The target was a calponin-homology (CH) domain-containing protein from Euteleostomi.

Target sequence: MATQGNKTEGGTDEEFNDIIKWRSDEHDSVQKKTFTKWINAQFSKTGKTPIKDMFSDLKDGKKLLDLLEGLTGSVLTKEKGSTRVHALNNVNKALQVLHQNNVELVNIGGTDIVDGNHKLTLGLIWSIILHWQVSTQACRQLLCTFKLSMYIFT

Starting minibinder sequence: DEEEIELIRELIEELAEAEDMEEQLFYFMMTLQDMAELAKKLKRAMRGDREKAEEFRDEVMDYLDEIEDAFDDGDLEELVEVLREMADYLEEQI

Backbone model:
């Protein structure tokens, strides 16, 4: 299917590029929804209020610190103010906690998160998910829990 | 429920298209979590019909056994196929 593009230029190439762009936009939308849902599942476990938009709601670093408190079990104090400097201090503290937990963050700085950079914010959250959530053992536990839930009377 | 099954199907297709193992595991885990939530809602809706609830449980358990087998074998194509079939089944129960 991909080898026929050389026969007709223009319209066929434009149609193909439109489909690829639509698939890329759909992927980004699913990724945003899924990461938001994962974050809020963590918050539900620790009694924190959910986020609505991960790109804006993580900028002040307060929700990032909340997330890391739940994952590490440590108490992580937040800045009491709401200026850019306070946001940067919160985010840099979160990045330091991640470094202390052996989470490698390449080319992600505090200003990137405070500015709401979409790609780098997604990359940060993915690195957290990869470190704390993703394993074959976790998948087996989910399967076991799912099976048990089918037999629990409610 | 319609929004829940749509996200489940989107997650299955993300799993099918994922190229690295960590991404595959993540989308598989998110699919399982969303399916479990939907299955619990459907089971609760069947409380007034014991025979239907028992049939539903047995069918879901059969799918989960097939999923576990595909997962243990490392067979992504079979895993995706069974997940699609289970999504079809769950949608029919809505």
């Amino acid at each position: 299917m991909a080898t026929q593009g050389n026969k007709t230029e223009g319209g066929t190439d434009e149609e193909f590029n439109d489909i690829i762009k639509w698939r890329s936009d759909e992927h980004d939308s699913v990724q945003k929804k899924t990461f938001t849902k994962w974050i809020n599942a963590q918050f539900s476990k620790t009694g924190k209020t959910p986020i609505k938009d991960m790109f804006s709601d993580l900028k002040d670093g307060k929700k990032l610190l909340d997330l890391l408190e739940g994952l590490t079990g440590s108490v992580l104090t937040k800045e009491k103010g709401s200026t850019r400097v306070h946001a940067l201090n919160n985010v840099n503290k979160a990045l330091q906690v991640l470094h202390q937990n052996n989470v490698e963050l390449v080319n992600i700085g505090g200003t990137d998160i405070v500015d709401g950079n979409h790609k780098l914010t997604l990359g940060l959250i993915w690195s957290i998910i990869l470190h704390w959530q993703v394993s074959t053992q976790a998948c087996r536990q989910l399967l076991c829990t799912f099976k048990l839930s089918m037999y629990i009377f409610t | 429920d319609e929004e829940e099954i749509e996200l489940i199907r989107e997650l299955i297709e993300e799993l099918a298209e994922a190229e690295d193992m960590e991404e595959q595991l993540f989308y598989f885990m998110m699919t399982l979590q969303d399916m479990a939530e939907l299955a619990k809602k459907l089971k609760r809706a069947m409380r007034g019909d014991r025979e239907k609830a028992e049939e539903f449980r047995d069918e879901v358990m059969d799918y989960l056994d097939e999923i576990e087998d595909a997962f243990d074998d490392g067979d992504l194509e079979e895993l995706v196929e069974v997940l699609r079939e289970m999504a079809d089944y769950l949608e029919e129960q809505i």

All structures and binding outcomes described here were predicted by computation, and none was measured in an assay.

## Variant 1: position 61

The short version for M to V at position 61 was no likely change in binding. In the binder's third helix, M61 had rested against target residues K147, M150 and Y151. The shorter valine kept M150 and Y151 but no longer reached K147, while binder L32 picked up target L142. A smaller hydrophobic side chain apparently sufficed, and the starting sequence remained the working design.

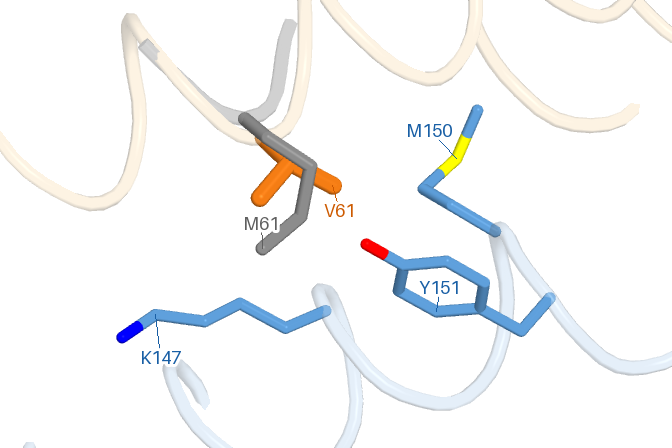
M to V at position 61, with the old side chain in gray, the new one in orange, and target K147, M150 and Y151 in blue. Only one of the repeated predictions is pictured each time, with dashes for its possible hydrogen bonds; some don't hold up in repeat predictions, and the text doesn't count them.

## Variant 2: position 33

With Q to V at position 33, modelled binding held steady. The glutamine, in the binder's second helix, had made no consistent contact with the target, whereas valine leaned on target L142. The pairing of nonpolar side chains was chemically reasonable but seemed to add little, and the mutation was not kept.

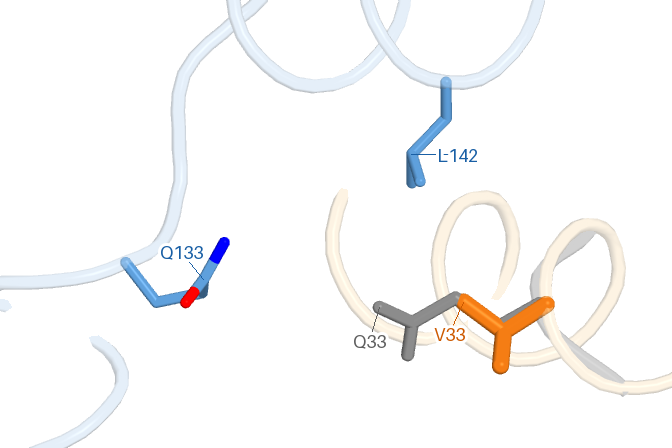
Q to V at position 33, near target Q133 and L142.

## Variant 3: position 71

Relative to the working design, F to Q at position 71 did not alter the predicted association. From helix 3, the aromatic ring had covered target T136, C139 and R140. Glutamine retained only R140, and binder L25 also lost touch with T136. The ring therefore appeared dispensable, though the working design kept it.

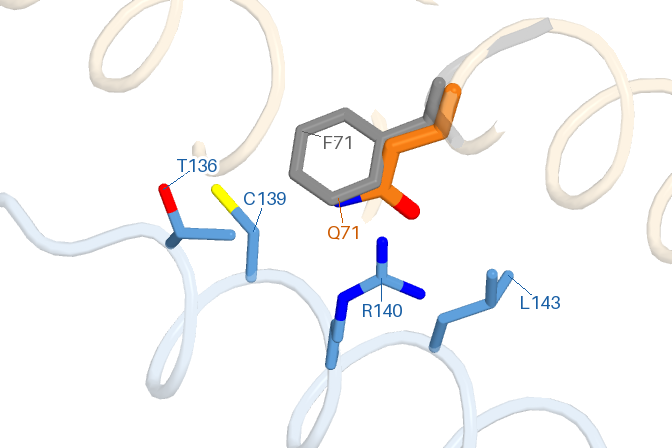
F to Q at position 71, with target T136, C139, R140 and L143.

## Variant 4: position 60

For this binder, V to T at position 60 was predicted to be binding-neutral. Threonine has nearly the shape of valine, with a hydroxyl in place of a methyl group, and it sat against the same target residues, F146 and M150. Preserving the shape probably made the added polarity tolerable at this helix 3 site. Valine stayed.

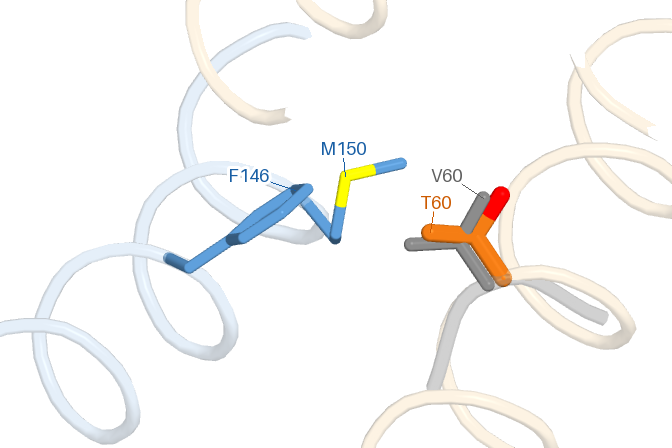
V to T at position 60, beside target F146 and M150.

## Variant 5: position 43

In the variant with K to F at position 43, the computed strength of binding persisted. The lysine, in helix 2, had hydrogen bonded to the backbone of target S149 and M150. Phenylalanine could not do so and instead lay against M150 and F153. The nonpolar contact may have made up for the lost hydrogen bonding, but with no net gain it was set aside.

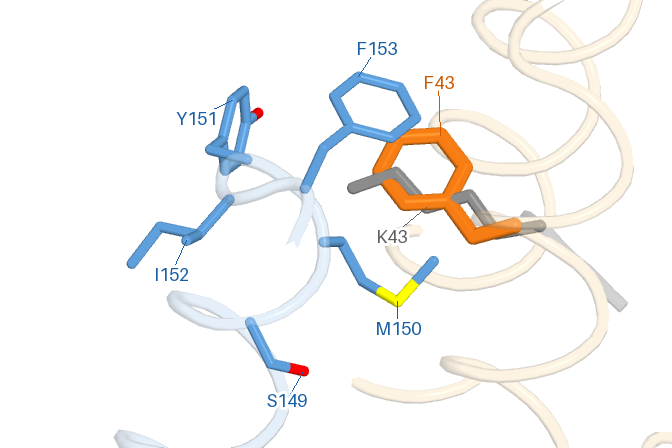
K to F at position 43, with target residues S149 through F153.

## Variant 6: position 23

The short version for E to W at position 23 was likely better binding. The glutamate, early in helix 2, had only grazed target H27 and W126. Tryptophan settled against F35 and W126, aromatic residues that binder F26 already touched. Binder E22 also gained contact with W126, and binder M30 with target K37.

A broad indole ring plausibly suited this aromatic patch better than a carboxylate, because it could bury nonpolar surface without taking a charge out of water. This variant became the working design.

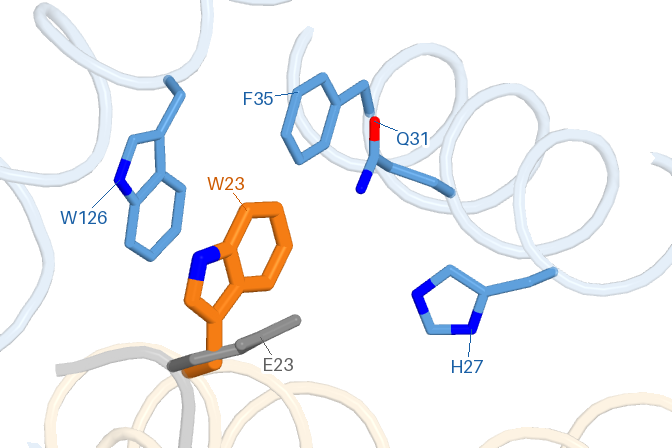
E to W at position 23, among target H27, Q31, F35 and W126.

## Variant 7: position 82

When V to T at position 82 was tried, binding held steady in the model. Neither side chain made a lasting contact with the target from this site in helix 4, consistent with the lack of effect. The working design was unchanged.

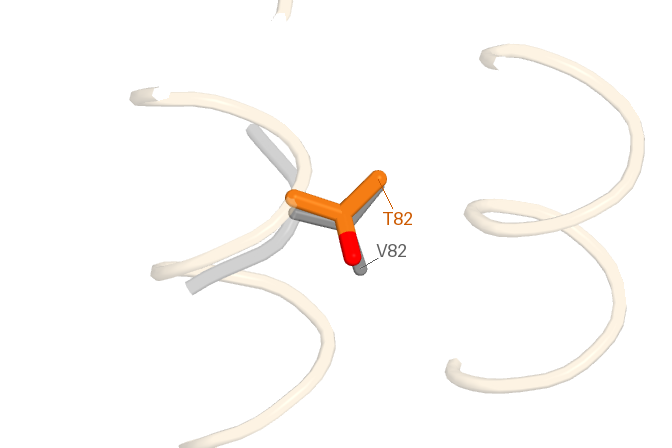
V to T at position 82, with no target residue close enough to be drawn.

## Variant 8: position 64

Relative to the working design, L to K at position 64 weakened the predicted association. The leucine, in helix 3, had nestled against target F146 and K147. With lysine, the binder shifted on the target, and position 64 met S149 instead. Binder V60 gained target F153, but in helix 2, L25, F28 and M29 parted from target T136, C139 and A138, respectively.

A positive charge was probably unwelcome between an aromatic ring and another lysine, and the resulting shift would explain why distant contacts suffered. Leucine was retained.

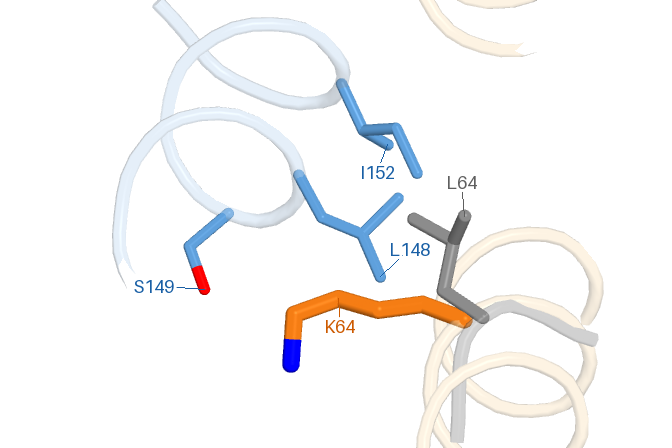
L to K at position 64, with the old binder laid onto the new pose near target L148, S149 and I152.

## Variant 9: position 57

For this binder, R to M at position 57 was computed to be binding-neutral. Both side chains reached from helix 3 to target M150 and Y151, suggesting that arginine had contributed its length more than its charge. Elsewhere, binder Q33 gained target L142 and binder E10 lost its packing against target V30. The mutation was not adopted.

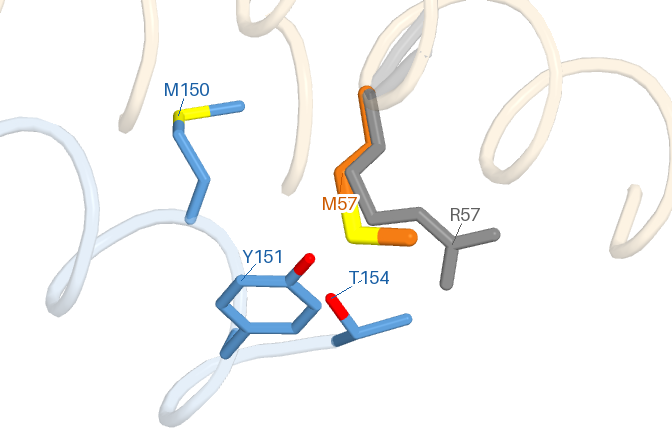
R to M at position 57, with target M150, Y151 and T154.

## Variant 10: position 37

In the variant with E to D at position 37, the expected strength of binding persisted. The binder's glutamate, in helix 2, had only brushed the target's K37, and the shorter aspartate had no regular partner. Binder M30 also lost K37, while binder A39 gained target M150. The acid seemed peripheral to the interface, and glutamate stayed.

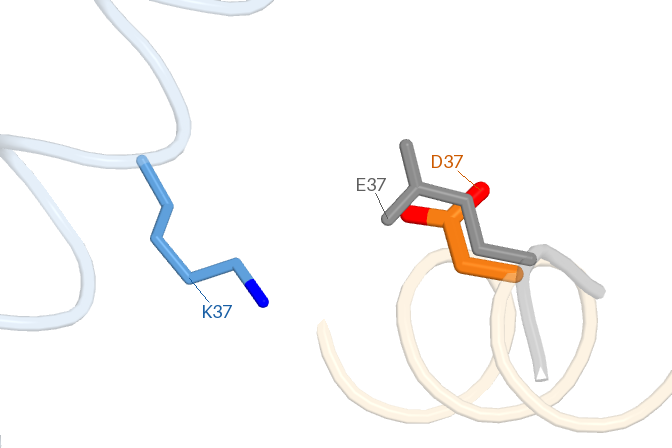
E to D at binder position 37, near target K37.

## Variant 11: position 27

The short version for Y to H at position 27 was likely worse binding. The tyrosine, in helix 2, had made only glancing contact with target Q31, and histidine made none consistently. So small a difference did not explain the decline, although the larger ring may have helped support neighboring binder side chains. The working design kept tyrosine.

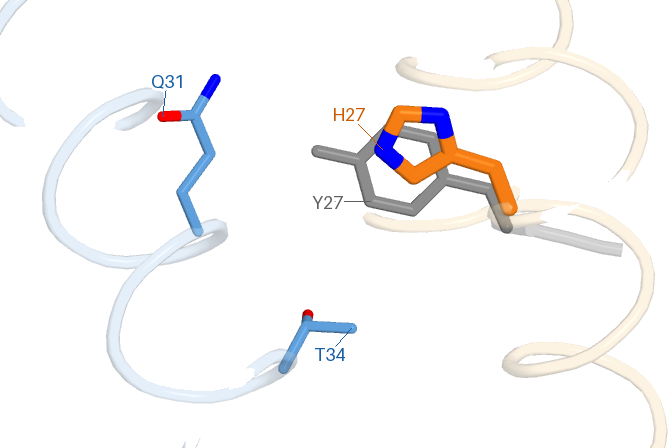
Y to H at position 27, near target Q31 and T34.

## Variant 12: position 25

With L to G at position 25, modelled binding dropped sharply. From helix 2, leucine had fitted against the target's loop residues V134 and S135 and the adjoining helical residues T136 and C139. Glycine scarcely met V134 and C139, and a new contact between binder A39 and target M150 did not compensate.

Removing the side chain probably left a gap beside the loop, and glycine's flexibility may also have loosened the binder's helix. The mutation was discarded.

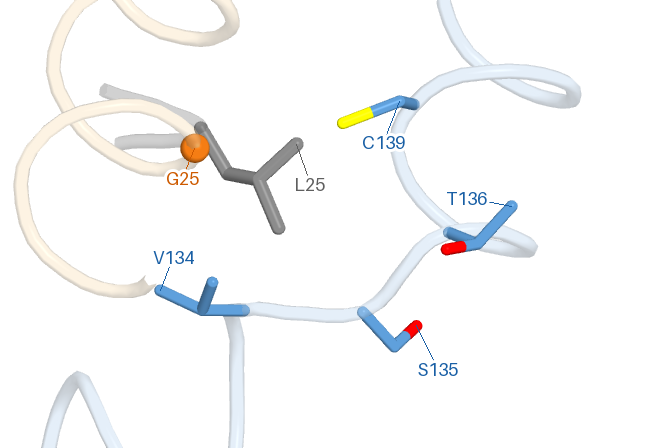
L to G at position 25, facing target V134, S135, T136 and C139.

## Variant 13: position 30

Relative to the working design, M to L at position 30 greatly weakened the predicted association. Methionine had extended from helix 2 to target T34, K37 and W38, whereas leucine reached only T34. Binder F56 also lost target M150, though binder Q33 and A39 gained L142 and M150, respectively.

Both side chains are hydrophobic, so shape was the likelier cause. The slender, flexible methionine could apparently reach a surface that the shorter, branched leucine could not. Methionine stayed.

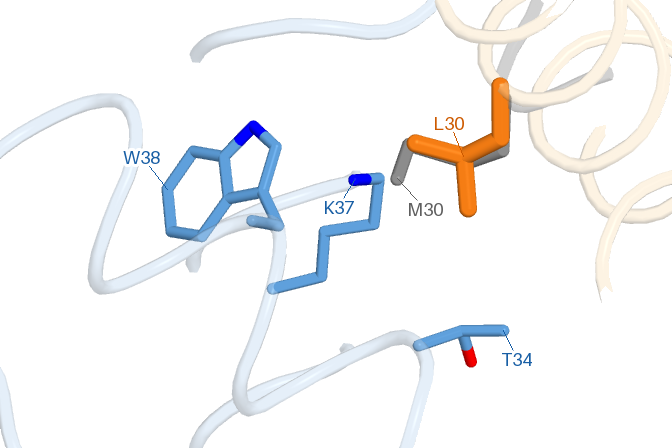
M to L at position 30, opposite target T34, K37 and W38.

## Variant 14: position 25

For this binder, L to I at position 25 was predicted to be binding-neutral. Isoleucine held on to target V134 but gave up leucine's contacts with S135, T136 and C139. Set beside the glycine result, this suggested that hydrophobic bulk against V134, or a well-supported helix, mattered more than the full set of contacts. Leucine remained in the working design.

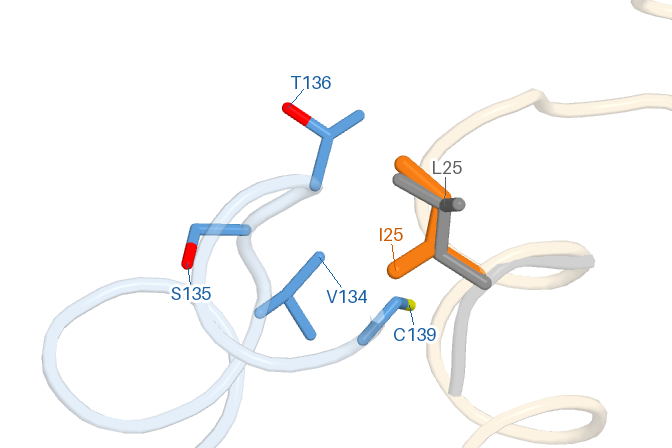
L to I at position 25, with target V134, S135, T136 and C139.

## Variant 15: position 30

In the variant with M to N at position 30, the computed strength of binding shrank. The short, polar asparagine only skimmed target T34 and lost K37 and W38, while binder Q33 gained target L142. Like leucine, it fell short of W38, again pointing to methionine's reach, although the contacts did not explain why leucine had fared worse. The mutation was dropped.

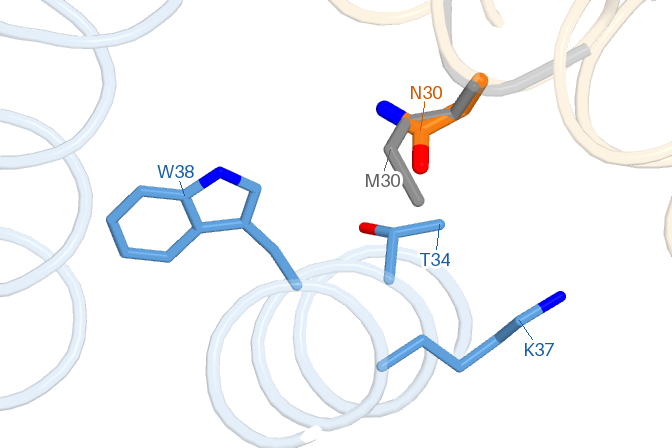
M to N at position 30, opposite target T34, K37 and W38.

## Variant 16: position 11

The short version for L to N at position 11 was likely better binding. In helix 1, leucine had simply rested against target T34, whereas asparagine formed a hydrogen bond to it. In helix 2, binder F26 gained target W38, and binder Y27 gained T34.

An amide is a natural partner for threonine's hydroxyl, and it may also have let the neighboring aromatic rings settle closer to the target. The benefit could have come from either effect. This variant, which also carried W23, became the working design.

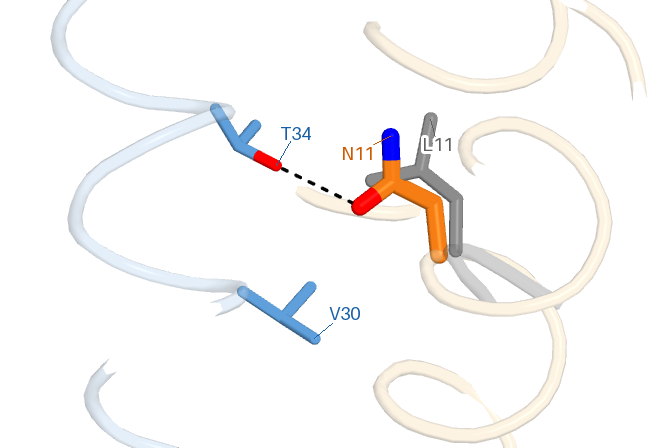
L to N at position 11, beside target V30 and T34.

## Variant 17: position 33

When Q to M at position 33 was tried, binding held steady in the model. Glutamine had lain at the fringe of target A41 and L142, and methionine made firmer contact with A41. As with valine earlier, added nonpolar contact from this helix 2 site brought no evident benefit, so glutamine stayed.

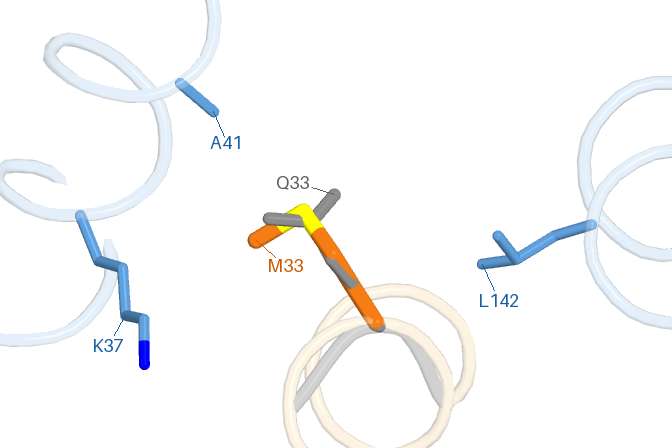
Q to M at position 33, with target K37, A41 and L142.

## Variant 18: position 41

Relative to the working design, K to R at position 41 did not alter the predicted association. The mutation preserved the positive charge at a helix 2 site where neither residue engaged the target consistently. It was not carried forward.

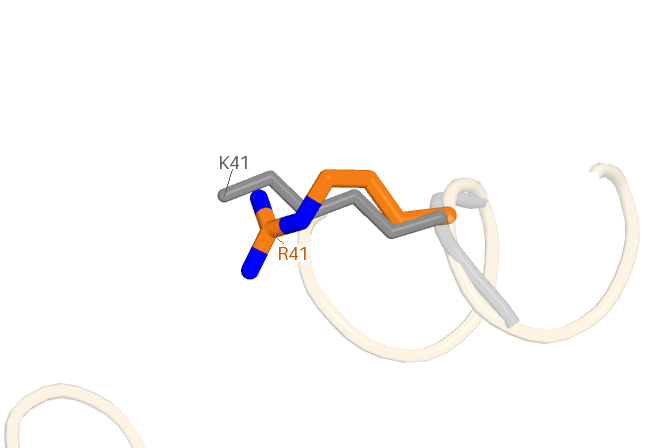
K to R at position 41, with no target residue near enough to be shown.

## The final design

The best design overall combined E to W at position 23 with L to N at position 11. It was predicted to bind far better than the starting design, and its interface was modelled with confidence.

Final sequence: DEEEIELIRENIEELAEAEDMEWQLFYFMMTLQDMAELAKKLKRAMRGDREKAEEFRDEVMDYLDEIEDAFDDGDLEELVEVLREMADYLEEQI

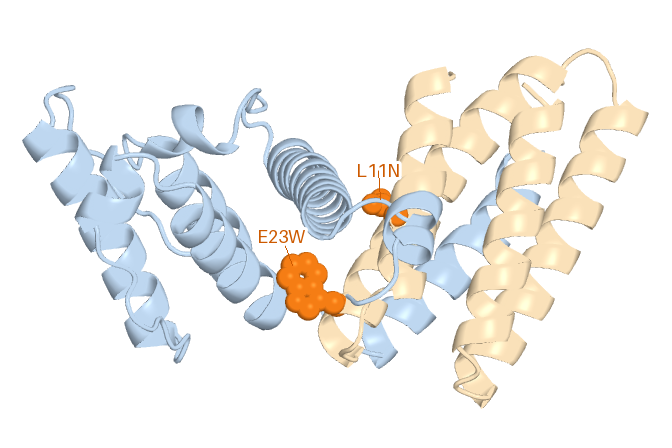
The final complex, with the target in pale blue, the binder in pale orange and the side chains that differ from the start as orange spheres.

## What the target favored

The predictions favored a largely hydrophobic face on binder helix 2. They preferred tryptophan at position 23, joining F26 against target F35 and W126, a bulky aliphatic residue at 25 against V134, tyrosine over histidine at 27, and methionine at 30 reaching W38. In helix 1, they favored asparagine at 11 as a hydrogen-bonding partner for target T34. In helix 3, they favored leucine over lysine at 64, within a cluster of nonpolar binder residues around target F146.

Salt bridges accompanied this packing, joining binder E10, E17, D34 and D72 to target K33, R23, K37 and R140, respectively, and binder D65 and E68 to K147. None of these acids was mutated, so their importance remained untested. Positions 33, 37, 41, 43, 57, 60, 61, 71 and 82 tolerated the substitutions tried, and an extra contact alone did not ensure better predicted binding. The changes to avoid, according to the predictions, were above all glycine at 25 and leucine at 30, followed by asparagine at 30, histidine at 27 and a positive charge at 64.